Interviewer: A tryptophan sits in a helix at the site we are discussing, on the RES domain-containing protein from Sphingomonas.

The target sequence is: MRLWRISDWLTLDGVGGLTVGGRWHHAGRPIVYAADSSALALLEVLVHQHRAVRPAPYQLLEVEAPDDLAITDWPAGQDQHDAPFTADWGDAFLRAATTPLARVPSVIAPASWNYLLNPLHPDAARVRIVQAARWPWDARLFGRG

The starting antibody Fv is: VH: QVQLQESGPGLVKPSETLSLTCTVSGFSIKENKIHWVRQAPGKGLEWLGVIDVHGKSDYNTPFTSRLTISVDTSKNQFSLKLSSVTAADTAVYYCARNQNLVLDHWGQGTLVTVSS VL: EIVLTQSPDFQSVTPKEKVTITCRASQSVSKILHWYQQKPDQSPKLLIKHANYLESGIPSRFSGSGSGTDFTLTINSLEAEDAATYYCQQMYKEPYTFGQGTKLEIK

Predicted structure:
């Protein structure tokens, strides 16, 4: 299974999660977010970018997760926009360490998925960066195209 | 079909070691953790501990010195050993599967009586 | 350790009535709280997961609500087969804990 991440760092150790929280975790644990497509990875970054600012070229990581790795799904019937619960659930997922990966809905794009990697799970070492390349942002994403 | 089945001796003498096996089928043990829970007659449920396929376990605090949970992946079996048992350890013992932070399937349970 | 306290400990109930059972956590468990039914000489059976999601095959007269520290299991129009002991359980943080149980009997 191929996953996609935009990051300046060529690691999957998730140390940014120790100091910065996100939708699916509170600060204090390592975690890696990855998207099910490079297009979704771009959208996830763009929703946090100021449109008037032209950022430096992004680094796109192609990540391989072997197909036999276990995945925890987001709990059925729960609202992915319930911000306290999404982060609380992600923390509980990380603490339980039942699976190396969780699959969570994108709140930006329907029928699209983000994956949470638990770097402290024993099987996380089987998830690897297989390619990294820098790409320029298309100027049309930032006002005039 | 997910199945879990506990087995072991029904009677154990005080000060000896209680030894149980949980045999599982219908799901991947590589992807799930197995929990052990017990229930003394007429009492509530008590969580004992959890183990993964790599043998990494966590125990409830009162049991850390007496409890060992292990796995034999070639047999799809999980084992529980509780040393130095007393009458207070008389209970029905269950194994259960953790799916998405919930114990969704339970074995039928096995009664262990600690009696001289 | 997160303590779960259920109320009531015991209730005798007339068929077709609504029953409400509460579970209070000593600290927040978010929505990672589950309800189990246990009939005599049987293993626990999952009813409701993550506070409010009904497990497949469980009758719609069962429902759950709550978040954080206060949770409720509701049986709308009790049936004779619902006579059992009900447990809440948190899996938010180890050690995982159960409530002390609520026994329902039919009058």
């Amino acid at each position: 299974m191929r996953l996609w991440r935009i990051s300046d760092w060529l690691t999957l150790d998730g140390v940014g999660g120790l100091t910065v929280g996100g939708r699916w975790h509170h600060a204090g644990r390592p975690i890696v977010y990855a998207a099910d497509s490079s297009a979704l990875a771009l959208l996830e970054v763009l929703v946090h970018q100021h449109r008037a600012v032209r950022p430096a070229p992004y680094q796109l990581l192609e990540v391989e997760a072997p197909d036999d790795l276990a995945i925890t799904d987001w709990p059925a019937g729960q609202d992915q926009h319930d911000a306290p619960f999404t982060a609380d659930w992600g923390d509980a997922f990380l603490r339980a360490a039942t699976t190396p990966l969780a699959r969570v809905p994108s709140v930006i794009a329907p029928a699209s998925w983000n994956y949470l990697l638990n770097p402290l799970h024993p099987d996380a070492a089987r998830v690897r960066i297989v390619q990294a390349a820098r790409w320029p942002w298309d100027a049309r994403l930032f006002g005039r195209g | 079909q997910v199945q879990l089945q506990e087995s072991g001796p029904g009677l154990v003498k005080p000060s000896e070691t209680l030894s149980l096996t949980c045999t599982v089928s219908g799901f991947s043990i590589k992807e799930n953790k197995i929990h052990w829970v017990r229930q003394a007659p007429g009492k509530g449920l008590e969580w004992l501990g959890v183990i993964d396929v790599h043998g990494k376990s966590d125990y409830n605090t009162p049991f850390t010195s007496r409890l060992t949970i292990s796995v034999d992946t070639s047999k799809n079996q999980f084992s529980l050993k509780l040393s130095s048992v007393t009458a207070a350890d008389t209970a029905v013992y269950y194994c259960a599967r953790n799916q998405n932070l919930v114990l969704d399937h339970w074995g039928q349970g096995t009664l262990v009586t600690v009696s001289s | 350790e997160i303590v779960l306290t259920q109320s009531p400990d015991f209730q005798s109930v007339t068929p077709k009535e609504k029953v409400t059972i509460t579970c209070r956590a000593s600290q927040s468990v978010s929505k990672i709280l589950h309800w189990y039914q246990q009939k005599p000489d049987q293993s626990p059976k999952l009813l409701i997961k993550h506070a409010n999601y009904l497990e497949s095959g469980i009758p719609s007269r069962f429902s759950g609500s709550g978040s954080g520290t206060d949770f409720t299991l509701t049986i709308n129009s009790l049936e004779a087969e619902d006579a059992a002991t009900y447990y809440c359980q948190q899996m938010y943080k180890e050690p995982y804990t159960f409530g002390q149980g609520t026994k329902l009997e039919i009058k």

How should we read the comparisons?

Designer: Every structure and outcome here comes from computation, and none from measured binding. H: and L: mark the antibody's heavy and light chains, each numbered sequentially, while target residues have no prefix. Each candidate is compared with the working design, the best one so far.

Interviewer: What does L:tyrosine 53 to valine do in CDR-L2?

Designer: It brings a large predicted loss. The tyrosine lies against Ala76 and Gly77 in a target loop, and with valine no reliable binding arrangement emerges. A broad ring probably covers these small residues in a way that a short, branched side chain cannot.

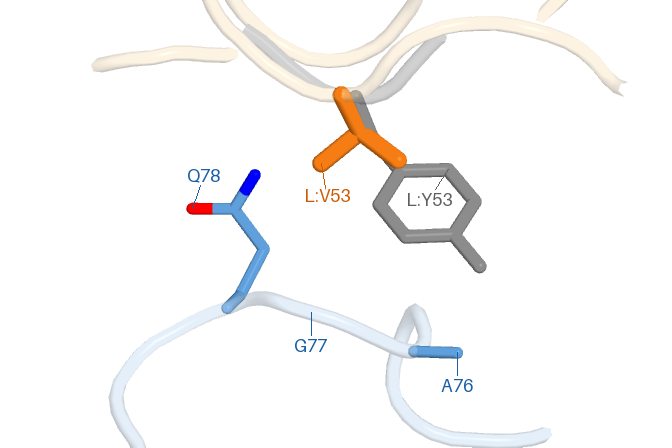
L:tyrosine 53 to valine near Ala76, Gly77 and Gln78, with the old side chain gray, the new one orange and target residues blue. The close-ups each come from a single predicted structure, whose polar contacts are dashed; only those that persist from model to model count as bonds in the text.

Interviewer: And H:asparagine 32 to glutamine, in CDR-H1?

Designer: That is expected to hurt badly. The asparagine only grazes Thr98, yet lengthening it by one carbon leaves the antibody's placement uncertain. So faint a contact does not explain the result.

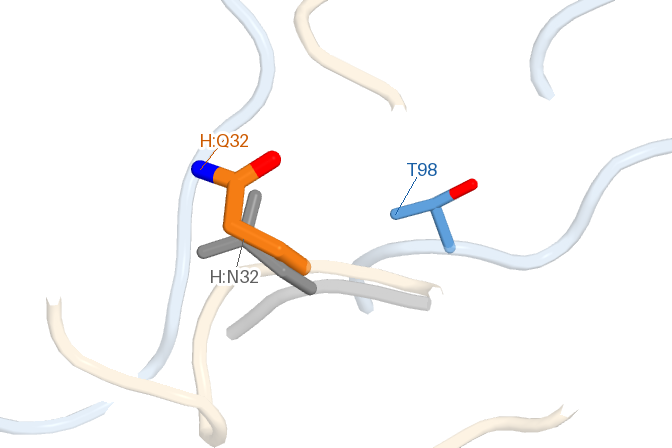
H:asparagine 32 to glutamine beside target Thr98.

Interviewer: What about H:lysine 33 to glutamate together with H:asparagine 100 to leucine?

Designer: This candidate is a far poorer predicted binder, with no dependable model of its complex. In CDR-H1, H:Lys33 hydrogen-bonds to the Ala96 backbone and rests on Thr98. In CDR-H3, H:Asn100 hydrogen-bonds to Trp89 and the Asp73 backbone. One mutation reverses a charge and the other removes a polar group, so either or both could be responsible.

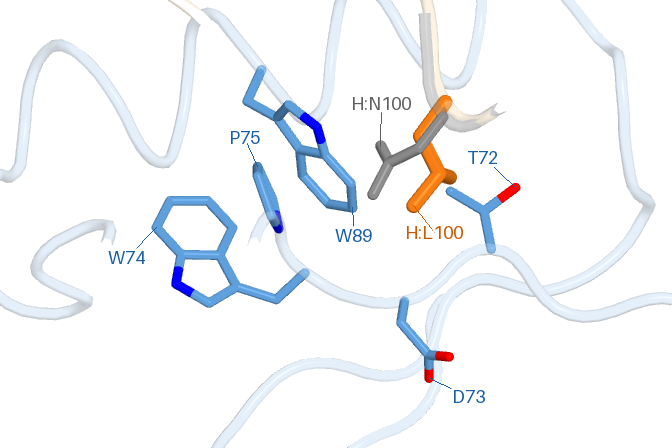
H:asparagine 100 to leucine, overlaid on the working design's pose, near target Thr72, Asp73 and Trp89.

Interviewer: How does H:aspartate 52 to glutamine fare with L:lysine 93 to aspartate?

Designer: The pair gives a large predicted gain and enters the working design. In CDR-H2, H:Asp52 has no lasting target contact, whereas glutamine hydrogen-bonds to the Ala96 backbone as H:Lys33 gives up its own bond there. In CDR-L3, L:Lys93 merely brushes Arg95, while aspartate lies against it and forms a salt bridge. H:Asn100 also settles against Asp73. Longer reach and complementary charge are both plausible reasons, but their shares cannot be separated.

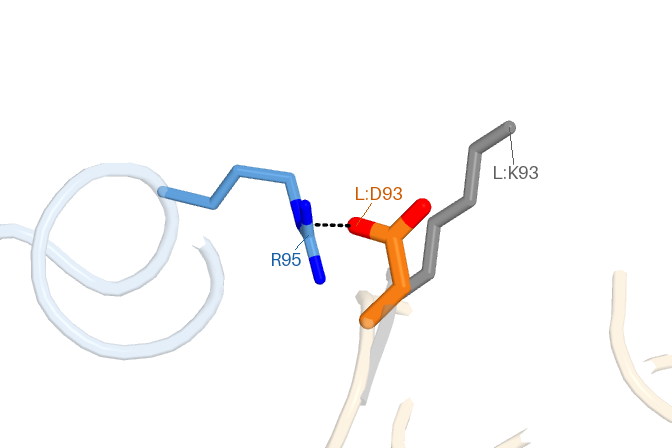
L:lysine 93 to aspartate beside target Arg95.

Interviewer: From there, what follows from H:lysine 33 to serine?

Designer: It is computed to be favorable, and it is carried forward. The lysine at this stage rests on Thr98 and hydrogen-bonds to its backbone. Serine hardly reaches that residue, but H:Gln52 now packs against Thr98 and hydrogen-bonds to it. The smaller side chain may be making room for a better-placed neighbor.

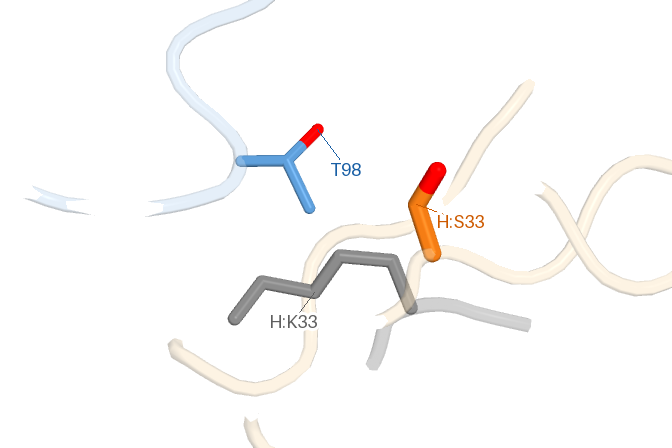
H:lysine 33 to serine beside target Thr98.

Interviewer: In CDR-L1, what about L:lysine 31 to asparagine?

Designer: It is predicted to destabilize the complex severely. The lysine hydrogen-bonds to Gln78, forms a salt bridge with Asp82 and lies along Phe85. The variant has no trustworthy structure, but a shorter, neutral side chain seems unlikely to do all those jobs.

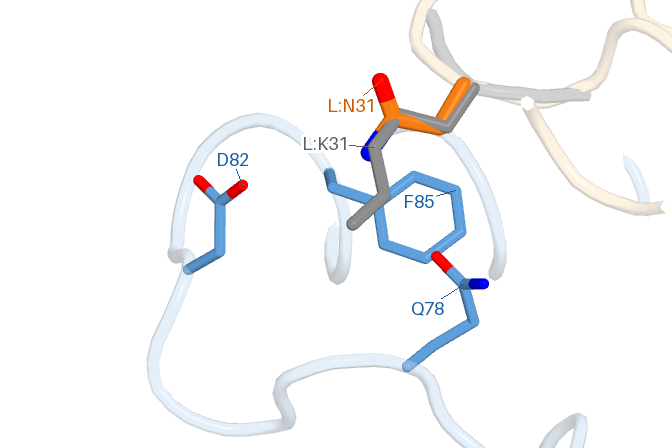
L:lysine 31 to asparagine among target Gln78, Asp82 and Phe85.

Interviewer: And next door, L:isoleucine 32 to valine?

Designer: The predicted loss is large. Isoleucine sits against Trp89, the helical tryptophan, and with valine the binding arrangement becomes uncertain. Only one carbon is removed, which suggests that this hydrophobic contact depends closely on reach.

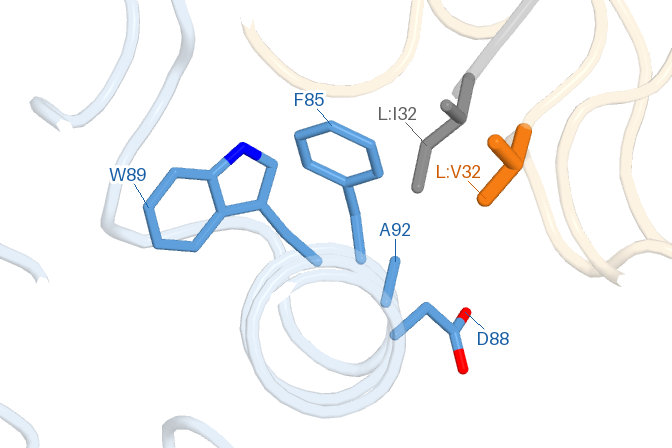
L:isoleucine 32 to valine near target Phe85, Asp88, Trp89 and Ala92.

Interviewer: What happens with L:serine 30 to histidine in the same loop?

Designer: That is computed to be strongly unfavorable. Serine nestles against Asp88 and hydrogen-bonds to it, while the histidine candidate cannot be placed with confidence. Histidine can form hydrogen bonds too, but its ring may not fit where a small hydroxyl does.

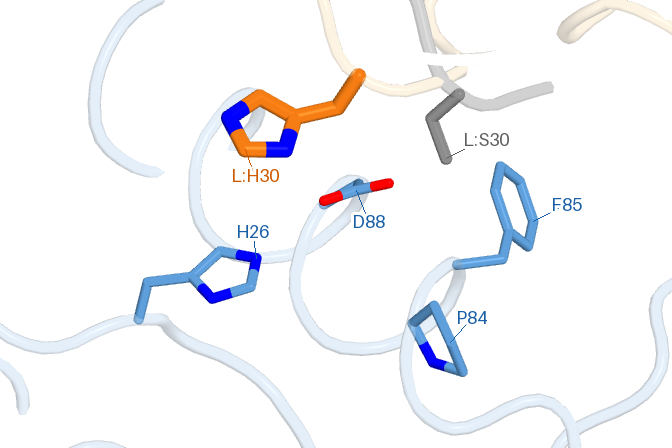
L:serine 30 to histidine near target Pro84, Phe85 and Asp88.

Interviewer: How about L:tyrosine 92 to tryptophan, in CDR-L3?

Designer: It makes a poorer predicted binder. Tryptophan keeps the tyrosine's packing against Asp88 and Arg95, retains the hydrogen bond from its own backbone to Arg95, and also reaches Ala92. Elsewhere, H:Asn100 gains a hydrogen bond to Trp89, but packing is lost between H:Leu101 and Trp89 and between L:Asp93 and Arg95. The larger ring may gain contact at its neighbors' expense.

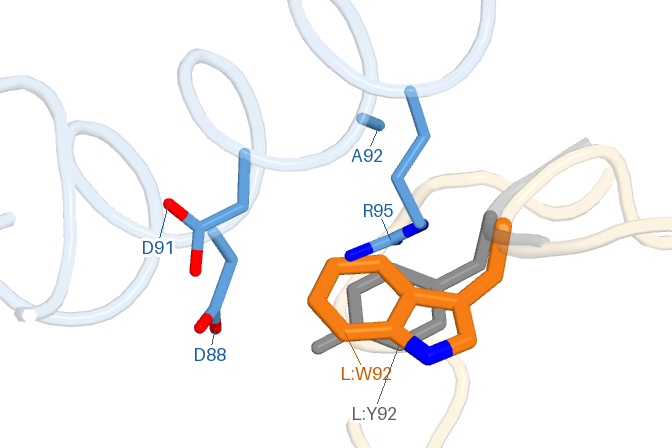
L:tyrosine 92 to tryptophan near target Asp88, Ala92 and Arg95.

Interviewer: And L:methionine 91 to valine, just before it?

Designer: Predicted binding is essentially unchanged, so methionine stays. Both side chains only skim Ala92, which fits a position that contributes little directly to the interface.

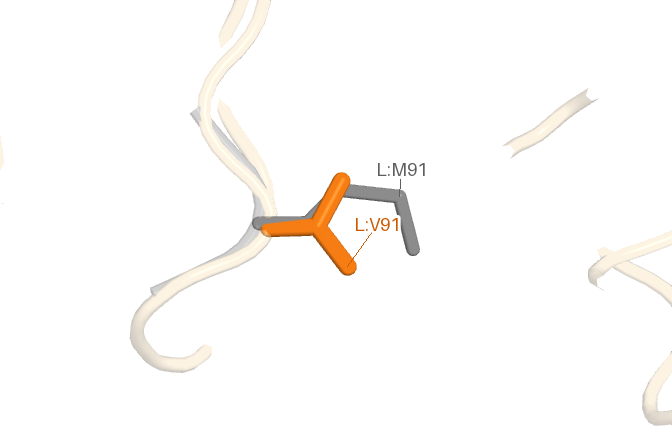
L:methionine 91 to valine, with no target residue near enough to be drawn.

Interviewer: What if L:tyrosine 92 to leucine comes with L:aspartate 93 to asparagine?

Designer: The pair is computed to be about neutral and is not kept. Leucine preserves the Asp88 contact and the backbone hydrogen bond to Arg95, though it no longer packs against that arginine. Asparagine stays against Arg95, with a hydrogen bond replacing the salt bridge, and L:Ile32 gains contact with Phe85. These changes may offset one another. In this combination, at least, the salt bridge appears dispensable.

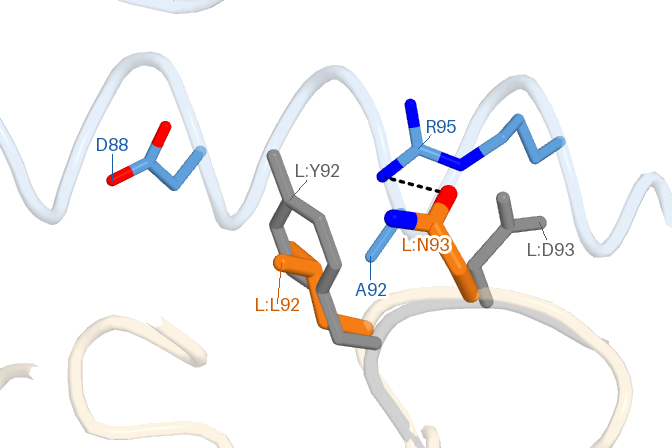
L:tyrosine 92 to leucine and L:aspartate 93 to asparagine near target Asp88, Ala92 and Arg95.

Interviewer: Back in CDR-H2, what does H:glutamine 52 to tyrosine do?

Designer: It is expected to hurt a great deal. Glutamine hydrogen-bonds to both Thr98 and the Ala96 backbone, and tyrosine yields no convincing complex. A rigid, bulky ring probably cannot reproduce the bonds of a flexible amide side chain.

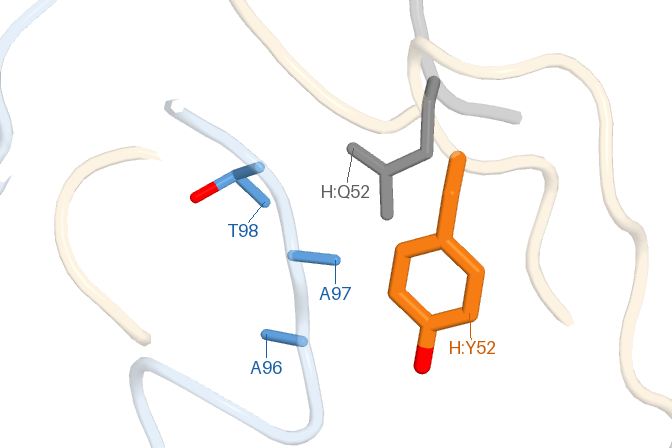
H:glutamine 52 to tyrosine near target Ala96, Ala97 and Thr98.

Interviewer: And L:tyrosine 96 to phenylalanine, in CDR-L3?

Designer: The result is a much poorer predicted binder. Removing the hydroxyl ends a slight contact with the target's Ala96, and L:Tyr92 stops packing against Arg95. The hydroxyl might help organize the antibody loop, but the contacts do not fully account for so large an effect.

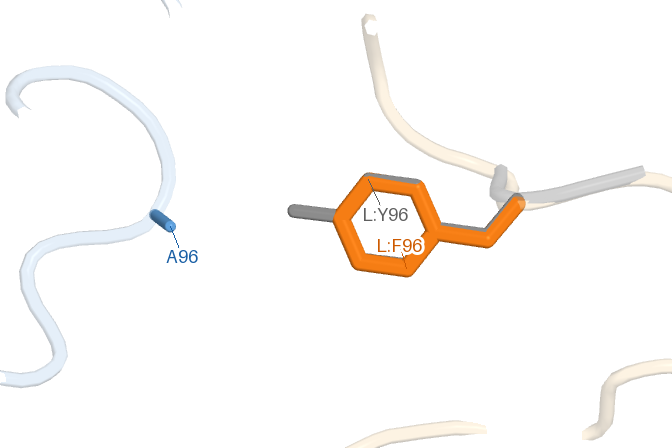
L:tyrosine 96 to phenylalanine beside target Ala96.

Interviewer: What about H:serine 33 to tyrosine combined with L:tyrosine 92 to tryptophan?

Designer: Together they are predicted to destabilize the complex greatly, leaving its geometry unresolved. H:Ser33 sits at the edge of Thr98, where a ring could crowd H:Gln52, while L:Tyr92 lies against Asp88 and Arg95. The tryptophan is already unfavorable alone, so the heavy-chain tyrosine probably adds to that cost.

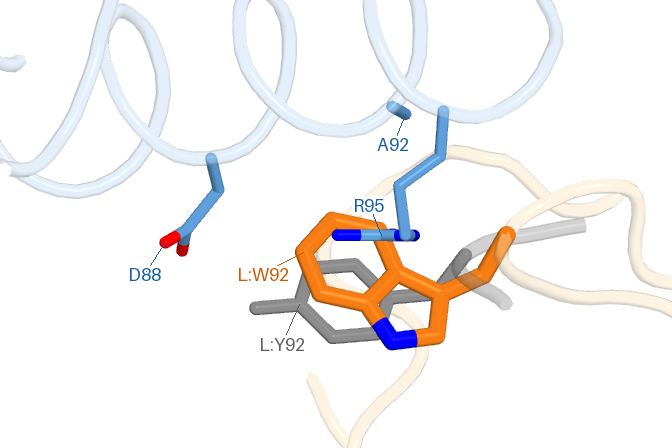
L:tyrosine 92 to tryptophan beside target Asp88, Ala92 and Arg95.

Interviewer: In CDR-H3, how does H:asparagine 100 to alanine fare?

Designer: It is expected to help, and it joins the working design. The asparagine rests on Thr72 and hydrogen-bonds to the Asp73 backbone, whereas alanine scarcely meets either strand residue. No new contact explains the gain. Burying an amide means stripping water from it, and perhaps its bond here does not repay that cost. The earlier leucine also lacks an amide, but it is bulkier and comes with another mutation.

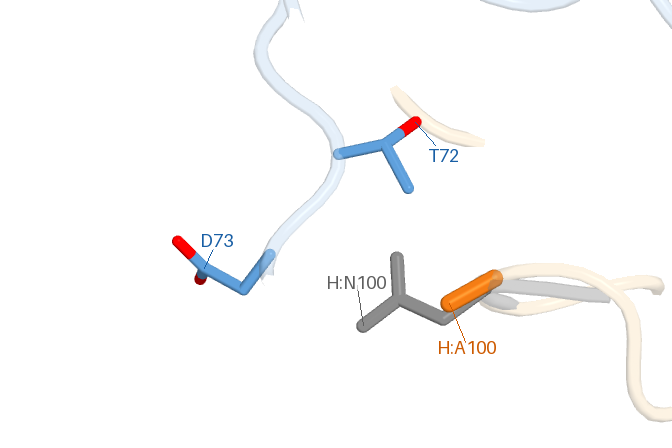
H:asparagine 100 to alanine beside target Thr72 and Asp73.

Interviewer: And H:glutamate 31 to methionine with H:leucine 101 to isoleucine?

Designer: They produce a large predicted loss. In CDR-H1, the glutamate lightly touches Ala70, Ile71, Thr98 and Thr99, while methionine settles on Ala70. In CDR-H3, isoleucine keeps the leucine's contacts with Trp89 and Ala92 and adds Phe93. However, L:Ile32 loses its packing against Trp89, as does L:Asp93 against Arg95. Those light-chain losses may outweigh the additions, though neither mutation can be singled out.

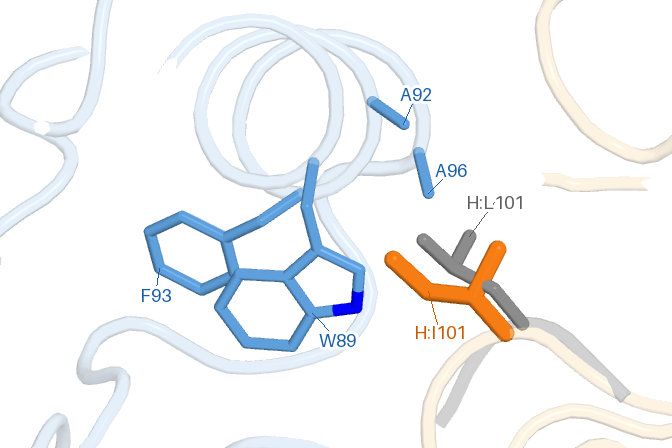
H:leucine 101 to isoleucine among target Trp89, Ala92, Phe93 and Ala96.

Interviewer: What does L:serine 30 to tyrosine do in CDR-L1?

Designer: It is computed to be highly unfavorable. The serine's close hydrogen bond to Asp88 is at stake again, and no credible bound arrangement results. Tyrosine has a hydroxyl, but holds it much farther from the backbone. Taken with the histidine result, this suggests there is little room here.

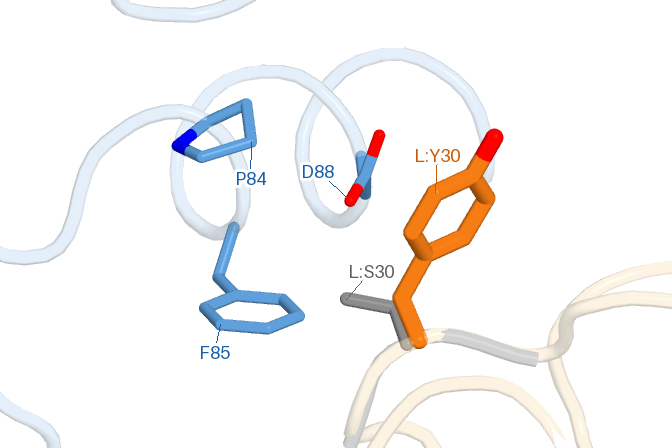
L:serine 30 to tyrosine near target Pro84, Phe85 and Asp88.

Interviewer: Which candidate comes out best overall?

Designer: The one combining H:lysine 33 to serine, H:aspartate 52 to glutamine, H:asparagine 100 to alanine and L:lysine 93 to aspartate. It is a far better predicted binder than the starting design, and its interface is modelled with confidence.

Its sequence is: VH: QVQLQESGPGLVKPSETLSLTCTVSGFSIKENSIHWVRQAPGKGLEWLGVIQVHGKSDYNTPFTSRLTISVDTSKNQFSLKLSSVTAADTAVYYCARNQALVLDHWGQGTLVTVSS VL: EIVLTQSPDFQSVTPKEKVTITCRASQSVSKILHWYQQKPDQSPKLLIKHANYLESGIPSRFSGSGSGTDFTLTINSLEAEDAATYYCQQMYDEPYTFGQGTKLEIK

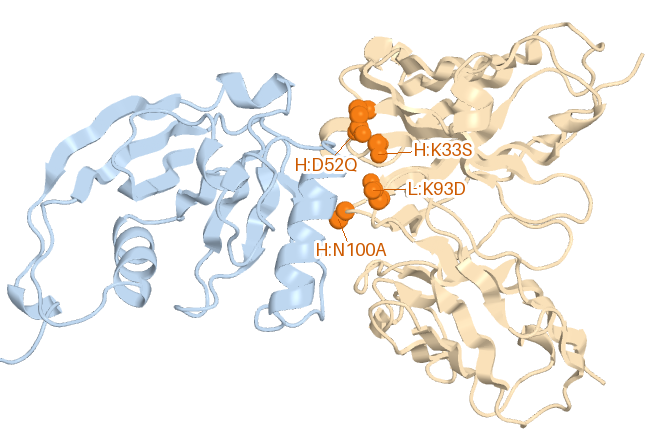
The whole final complex, with the target pale blue, the binder pale orange and side chains that differ from the start as orange spheres.

Interviewer: So what does this target want from a binder?

Designer: The predictions favor closely fitted aliphatic side chains against Trp89, supplied by L:Ile32 and H:Leu101. Along the same helix, they favor a small hydroxyl at L:Ser30 for Asp88, with L:Tyr92 lying across Asp88 and Arg95. That arginine suits an acidic partner such as L:Asp93, although asparagine does about as well when leucine precedes it.

On the target's loops, the preference is for the long, positive L:Lys31 by Gln78 and Asp82, the ring of L:Tyr53 over Ala76 and Gly77, and the amide of H:Gln52 at Ala96 and Thr98. H:His54, L:His50 and L:Asn52 also make contacts, but no candidate tests them. Small residues are favored at H:Ser33 and H:Ala100, even at the price of a hydrogen bond.

The predictions argue against rings in place of L:Ser30 or H:Gln52, and against shortening L:Lys31, L:Ile32 or L:Tyr53. They also favor keeping H:Asn32 and L:Tyr96 despite their faint contacts, and avoiding extra hydrophobic contact when it comes with lost packing on Trp89 and Arg95.